Mutating a nanobody against TatB

The target is the preprotein translocase subunit TatB from Actinomycetes, possibly a single domain of it.

Target sequence: MTFPDEVLDCRGQRCPLPVIAAARRLPELPVGSVVRVLADDPAAAVDIPAWCRMRGQEFLGTVTGADGPGYDVRRRH

Starting nanobody, numbered sequentially along the chain: EVQVVESGGGLVQPGGSLRLSCAASGFTFSDEILFFGWYRQAPGNQHERVAIIFGDGEPHYPDSVKGRFTISRDNAKNTGYLQMNSLKSEDTAVYYCATFYLTSDGEYDDYWGQGTQVTVSS

Co-folded model of the target and the binder:
Amino acid sequence: MTFPDEVLDCRGQRCPLPVIAAARRLPELPVGSVVRVLADDPAAAVDIPAWCRMRGQEFLGTVTGADGPGYDVRRRH
Amino acid sequence: EVQVVESGGGLVQPGGSLRLSCAASGFTFSDEILFFGWYRQAPGNQHERVAIIFGDGEPHYPDSVKGRFTISRDNAKNTGYLQMNSLKSEDTAVYYCATFYLTSDGEYDDYWGQGTQVTVSS
Repeated sequence: MTFPDEVLDCRGQRCPLPVIAAARRLPELPVGSVVRVLADDPAAAVDIPAWCRMRGQEFLGTVTGADGPGYDVRRRH
Repeated sequence: EVQVVESGGGLVQPGGSLRLSCAASGFTFSDEILFFGWYRQAPGNQHERVAIIFGDGEPHYPDSVKGRFTISRDNAKNTGYLQMNSLKSEDTAVYYCATFYLTSDGEYDDYWGQGTQVTVSS
């Protein structure tokens, strides 16, 4: 089970805004940090892993809890 | 000044085709862009994304247009495209191209065109 170092609440935002929020915040955290992006737009399930592949970050997976879908990403560089 | 301008909209009958263009100026369609996408909005509805391409990666489409719409770009012409085939009345909307990038400084920028009307009507 992965525990995020930070949660970005992007619920109510349309894609690609949740990806942009992750892209802005992740470089501000130490390498190895995990961010959970909360997003209810179903396109986030496509956008977030694709962004990770494009930028060489690590997509850890989807976590569903009381706040809906969360997308965990780890800064690799 | 950075901008994108859509063109190619118009009136077409069901089953027809249109090709939309997204001409960019002030930046290059290249690996500077995180995403290039097409969005549409019909009156009273929210924006719907109909195509996206990540950097030079594979395009993605929602089921509503998959198999009918094709996103592409021509970097030599600094232009993106949306080929729309087998058009249906529910495709009637204003279509916007959008580009999104994150600078090396961590600054986010997005650029949306003014939109081009596509009307599918018998």

Every structure here is computed, and every statement about binding is a prediction drawn from a modeled interface rather than a measurement.

Candidate 1 puts H60L + L102F into the nanobody, in CDR2 and CDR3 respectively. The starting design, which serves as the baseline, cannot be placed reliably on the target, so neither old residue has known contacts. The pair is disfavored by the calculation. Both mutations add hydrophobic surface, but the binding mode stays uncertain and offers no structural explanation.

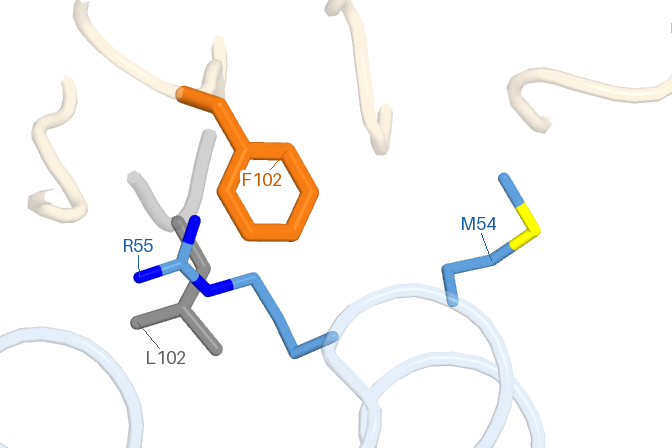
L102F near target M54 and R55, with the old binder laid onto the new pose, the old side chain in gray, the new one in orange and target residues in blue. Each close-up shows one of several predicted models, with close polar atoms joined by dashes; the text goes by what most predictions agree on, which may be fewer bonds.

Candidate 2, G55F + L102W + Y108H, replaces a CDR2 glycine and two CDR3 residues, none with an established partner. It is expected to reduce affinity. No dependable pose emerges, so the effects of adding two bulky rings, losing a flexible glycine and shrinking the tyrosine cannot be told apart.

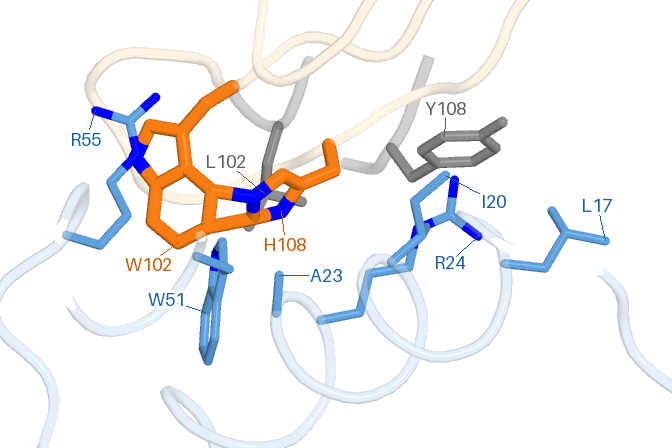
Y108H and L102W, with target L17, I20, A23, R24, W51 and R55.

Candidate 3 combines F35V + G106R, in CDR1 and CDR3, where the original contacts are likewise unknown. The combination is predicted to destabilize the complex, and its placement remains unclear. Removing an aromatic ring or restricting a loop glycine could each carry a cost.

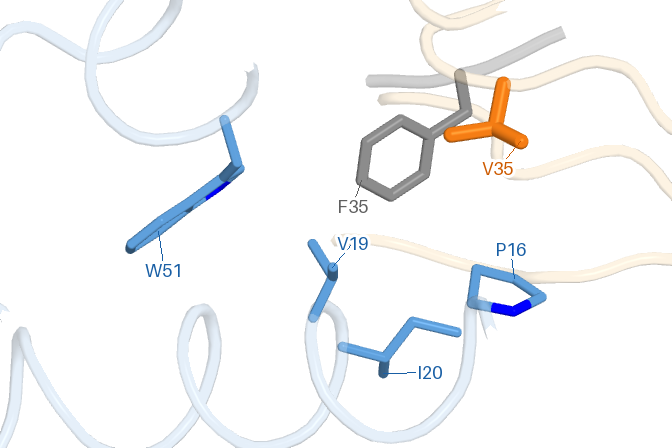
F35V beside target P16, V19, I20 and W51.

In candidate 4, F54Y + G106K adds a hydroxyl to a CDR2 ring and a positive charge to CDR3, at positions with no assigned contacts. Predicted affinity is essentially unchanged, and the baseline stays. With the pose still unresolved, this says little about what either position would tolerate in a well-formed interface.

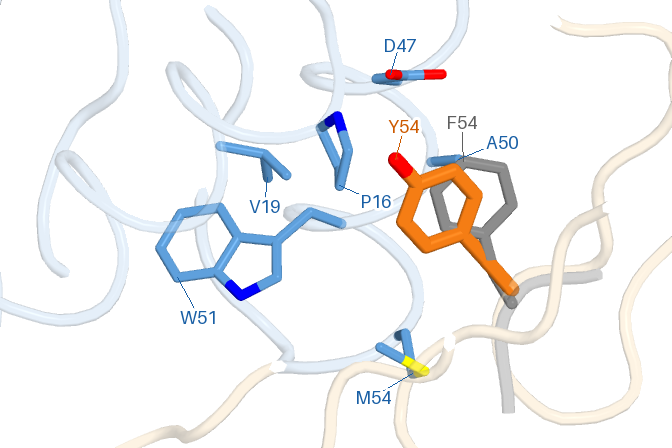
F54Y among target P16, V19, D47, A50, W51 and M54.

Candidate 5, G55R + E107R, puts arginines in place of a CDR2 glycine and a CDR3 glutamate whose partners are undetermined. The calculation disfavors it, again without settling on a binding mode. The added positive charge may be a poor match for a target with many arginines of its own.

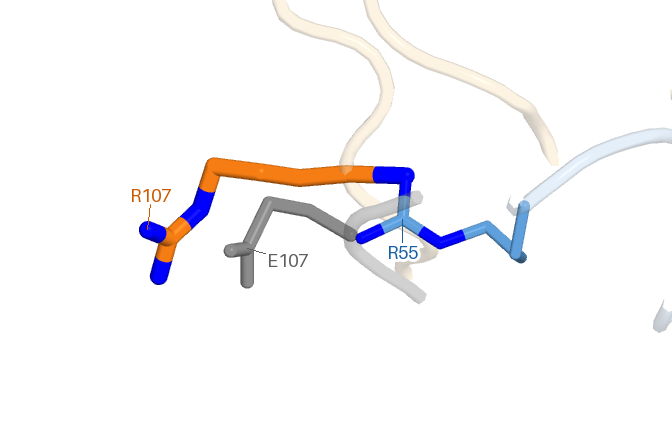
E107R near target R55, with the old binder superimposed on the new pose.

Candidate 6 carries Y108W alone, enlarging a CDR3 aromatic residue that has no defined contacts in the baseline. It is neither favored nor disfavored by the calculation. The larger ring brings no clearer placement, and the tyrosine is kept.

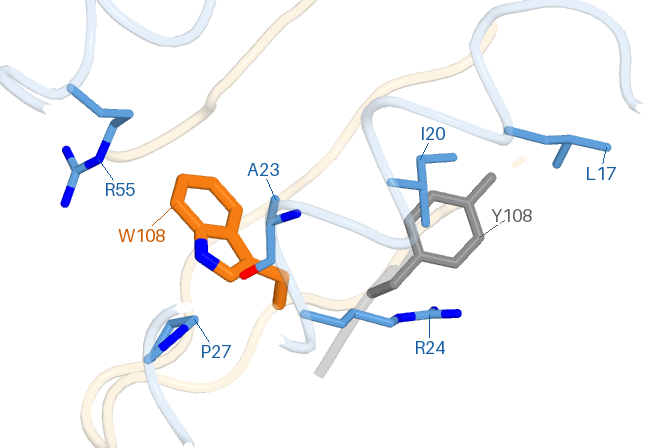
Y108W with target L17, I20, A23, R24, P27 and R55.

Candidate 7, L34I + F54S + E107D, changes one residue in each CDR, all without known partners. The predicted stability of the complex is about the same, so nothing is carried forward. Two mutations are conservative, while F54S removes a whole ring. The pose is too uncertain to show whether each is harmless or their effects cancel.

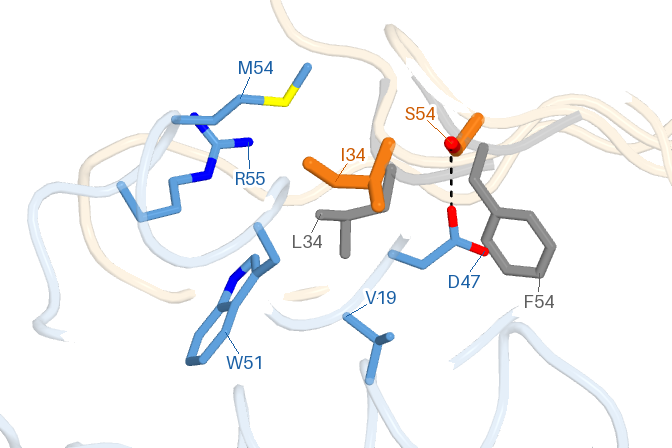
F54S and L34I near target V19, D47, W51, M54 and R55, with the old binder laid onto the new pose.

Candidate 8 uses L34R + F54D to turn two hydrophobic residues, in CDR1 and CDR2, into charged ones. What the originals touch is unknown. The pair is expected to reduce affinity. There is still no trustworthy pose, and either lost hydrophobic surface or ill-placed charge could be responsible.

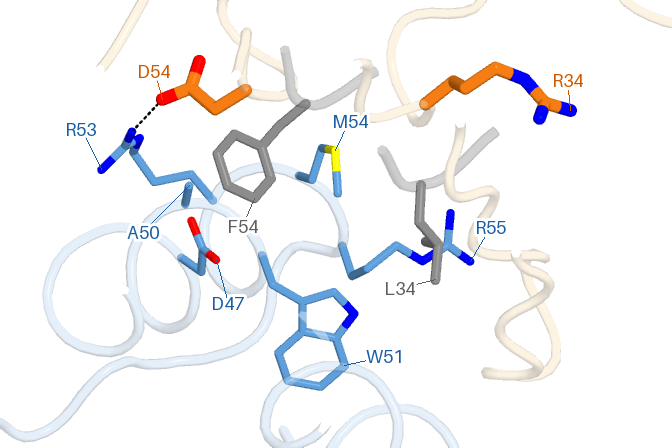
F54D and L34R with target D47, A50, W51, R53, M54 and R55.

Candidate 9, L34N + F35G + F54N, replaces three hydrophobic residues of CDR1 and CDR2, none with defined contacts, with asparagine or glycine. It is predicted to destabilize the complex. Its placement is also unreliable, though stripping away so much nonpolar surface plausibly leaves less to bury against the target.

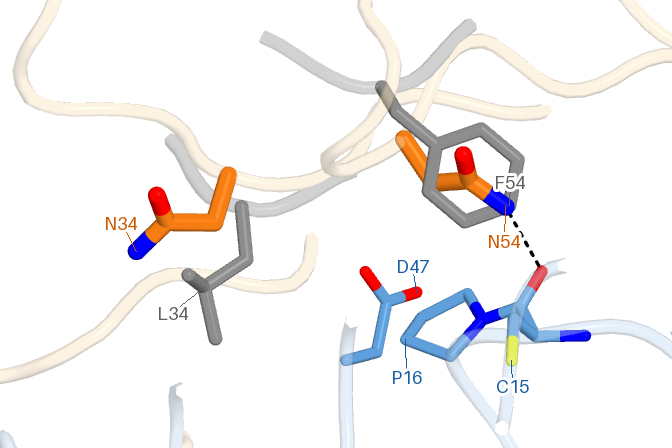
F54N and L34N near target C15, P16 and D47, with the old binder overlaid on the new pose.

Candidate 10, L34E + F36M + T103S, changes two CDR1 residues and one in CDR3, again with no known contacts beforehand. It is strongly favored by the calculation and becomes the baseline. The nanobody now adopts a well-defined pose, in which its E34 forms a salt bridge with target R55, hydrogen-bonds to target W51 and rests against target M54 and R55. The binder's M36 and S103 make no lasting contact with the target.

A carboxylate suits this spot because it can pair with an arginine while accepting a hydrogen bond from a tryptophan ring NH. That makes L34E a plausible contributor, and the earlier candidates with isoleucine, arginine or asparagine here bring no gain. However, the three mutations arrive together, and the other two could matter by shaping the loops.

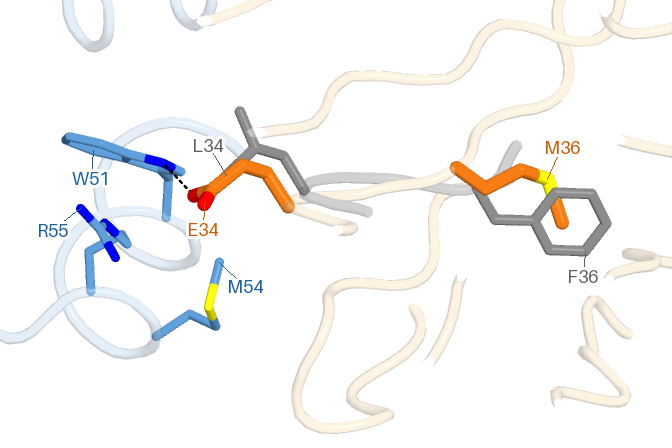
L34E and F36M with target W51, M54 and R55.

Candidate 11 makes the single CDR3 mutation D110L. In the baseline, the aspartate lies against target I20 and forms a salt bridge with target R24. The mutation is expected to enhance affinity and is carried forward. Leucine gives up the salt bridge but keeps the contact with I20. A likely reason is that a nonpolar side chain is a better neighbor for isoleucine, while a surface salt bridge often yields little once the cost of shedding water is paid.

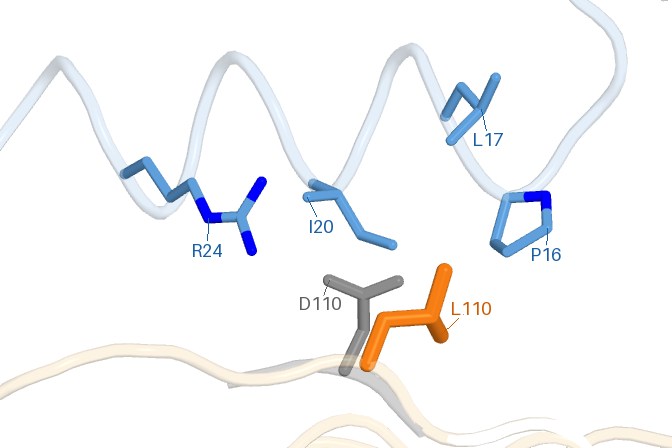
D110L beside target P16, L17, I20 and R24.

Candidate 12, F35M + F100L, exchanges two rings for nonaromatic hydrophobic side chains. In CDR1, F35 covers target P16, V19 and I20, and in CDR3, F100 meets target I20 and A23. The pair is predicted to destabilize the complex, so both phenylalanines stay. The new M35 reaches only target P16, and L100 only target I20. This nonpolar patch seems to reward the broad coverage of a ring, although the loss cannot be divided between the two mutations.

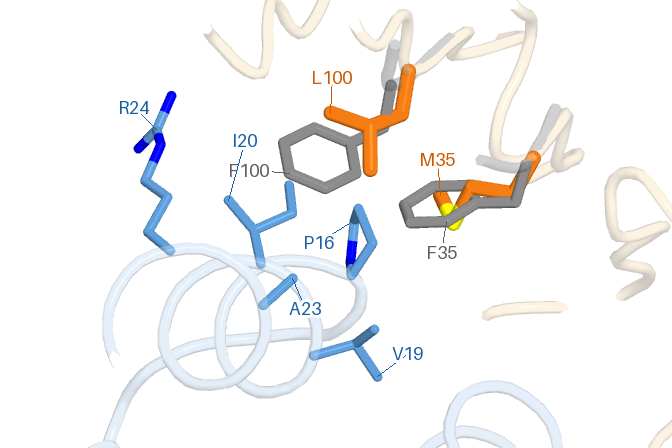
F35M and F100L with target P16, V19, I20, A23 and R24.

Candidate 13 is F54I, at a CDR2 position where the ring sits against target D47, A50, W51 and M54 along one helix. It is expected to reduce affinity sharply and is dropped. Isoleucine touches the same residues, but nearby the binder's D56 loses its contact with target M54, and its E58 loses a salt bridge with target R53. The flat ring probably seats CDR2 against the helix in this pose in a way that a smaller, branched side chain cannot. A mutation can thus keep its own partners and still disturb those of its neighbors.

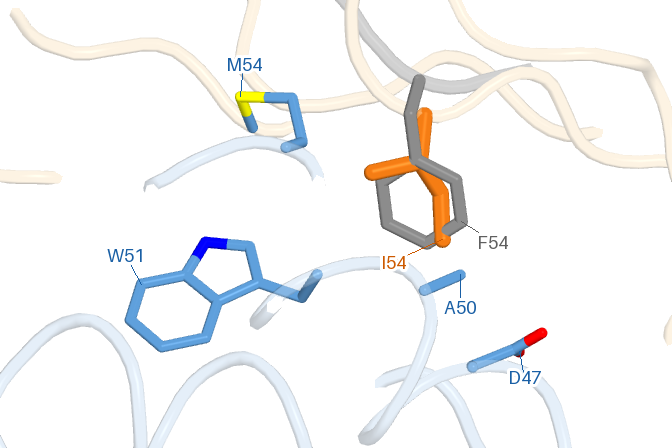
F54I against target D47, A50, W51 and M54.

Candidate 14, D31S + D109Y, replaces two aspartates. D31 in CDR1 has no persistent contact with the target, and D109 in CDR3 only grazes target R24. The pair is predicted to stabilize the complex and joins the baseline. S31 still has no steady partner, and Y109 merely brushes the same arginine, so the contacts do not explain the gain. An effect on loop conformation or overall charge is possible.

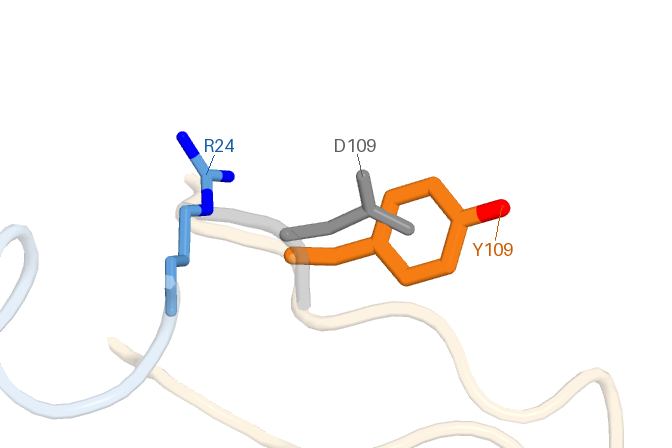
D109Y next to target R24.

Candidate 15, F54Y + Y109D, adds a hydroxyl in CDR2 and restores the CDR3 aspartate. Beforehand, F54 contacts target D47, A50, W51 and M54, while Y109 skims target R24. The calculation strongly disfavors the pair, and the baseline stands. Y54 hydrogen-bonds to target D47 and picks up target V46, keeping A50 and M54 but leaving W51. The binder's D109 has no steady contact.

Elsewhere, binder D56 gains a salt bridge with target R53, and binder L110 reaches target P16. Against that, binder E34 loses its hydrogen bond to target W51, binder F35 parts from target I20, and framework H47 loses a backbone hydrogen bond to target R14. Accommodating the hydroxyl may shift the whole nanobody, a cost that might not appear in candidate 4, which has no settled pose to disturb. Y109D also undoes part of a favored pair, so F54Y cannot take all the blame.

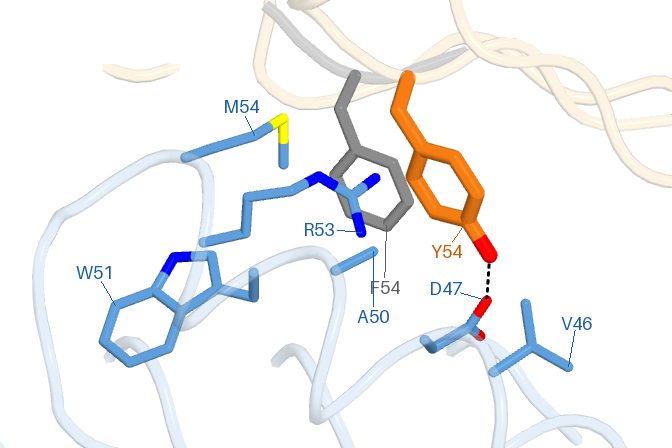
F54Y with target V46, D47, A50, W51, R53 and M54.

Candidate 16, E34R + Y108D, reverses a charge in CDR1 and introduces one in CDR3. In the baseline, E34 pairs with target R55, hydrogen-bonds to target W51 and touches target M54. The binder's Y108 lies against target A23 and R24, with a backbone hydrogen bond to the latter. The mutations are predicted to destabilize the complex greatly and are not kept.

R34 still touches target M54, but loses both polar interactions and puts a positive charge close to target R55. D108 retains only the backbone hydrogen bond and forms no salt bridge with target R24. Target V19 now meets binder F54 instead of F35, and the binder's D56 and E58 lose their links to target M54 and R53. Charge repulsion and lost aromatic packing probably both contribute.

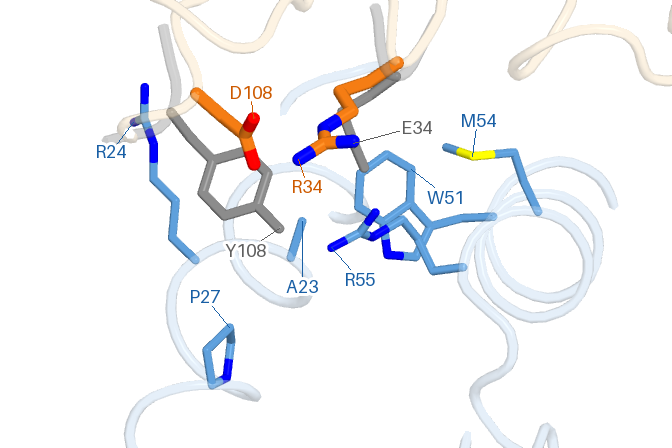
E34R and Y108D with target A23, R24, P27, W51, M54 and R55.

The best design overall is candidate 14, which carries D31S + L34E + F36M + T103S + D109Y + D110L. It has a confidently modeled interface, and its mutations together are expected to enhance affinity greatly over the start.

Final sequence: EVQVVESGGGLVQPGGSLRLSCAASGFTFSSEIEFMGWYRQAPGNQHERVAIIFGDGEPHYPDSVKGRFTISRDNAKNTGYLQMNSLKSEDTAVYYCATFYLSSDGEYYLYWGQGTQVTVSS

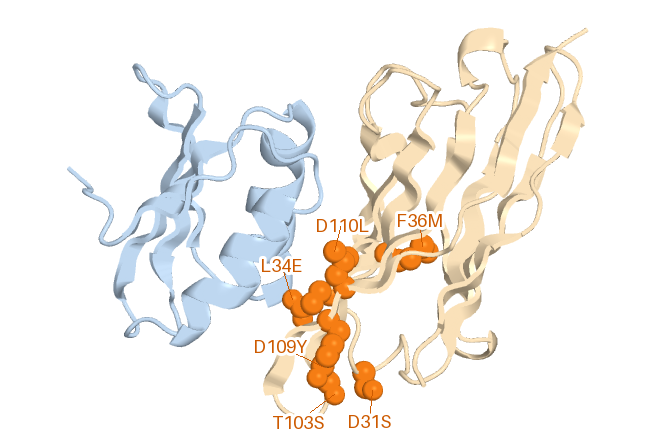
The whole final complex, with the target in pale blue, the binder in pale orange and the side chains that differ from the start as orange spheres.

The predictions favor a binder that covers the target's nonpolar patch of P16, V19, I20 and A23 with large hydrophobic side chains: phenylalanines at binder positions 35 and 100, an aromatic residue at 108, and leucine rather than aspartate at 110. Against the target helix bearing W51, they favor phenylalanine at binder position 54 and glutamate at 34, where it can engage target W51 and R55.

In the model, binder E58 adds a salt bridge with target R53, and binder I52, D56 and H60 line the same helix. The framework takes part too, with R49 pairing with target D47, Q46 and H47 meeting target R14, and Y39 and W112 resting on target P16. These supporting positions are not tested individually.

The calculations argue against a positive charge facing target R55, against trading the binder's interface rings for smaller side chains, and against isoleucine or, less certainly, tyrosine at its position 54. They favor an acidic residue where the geometry lets it pair well, as with target R55, but beside target I20 they prefer nonpolar contact even at the price of a salt bridge.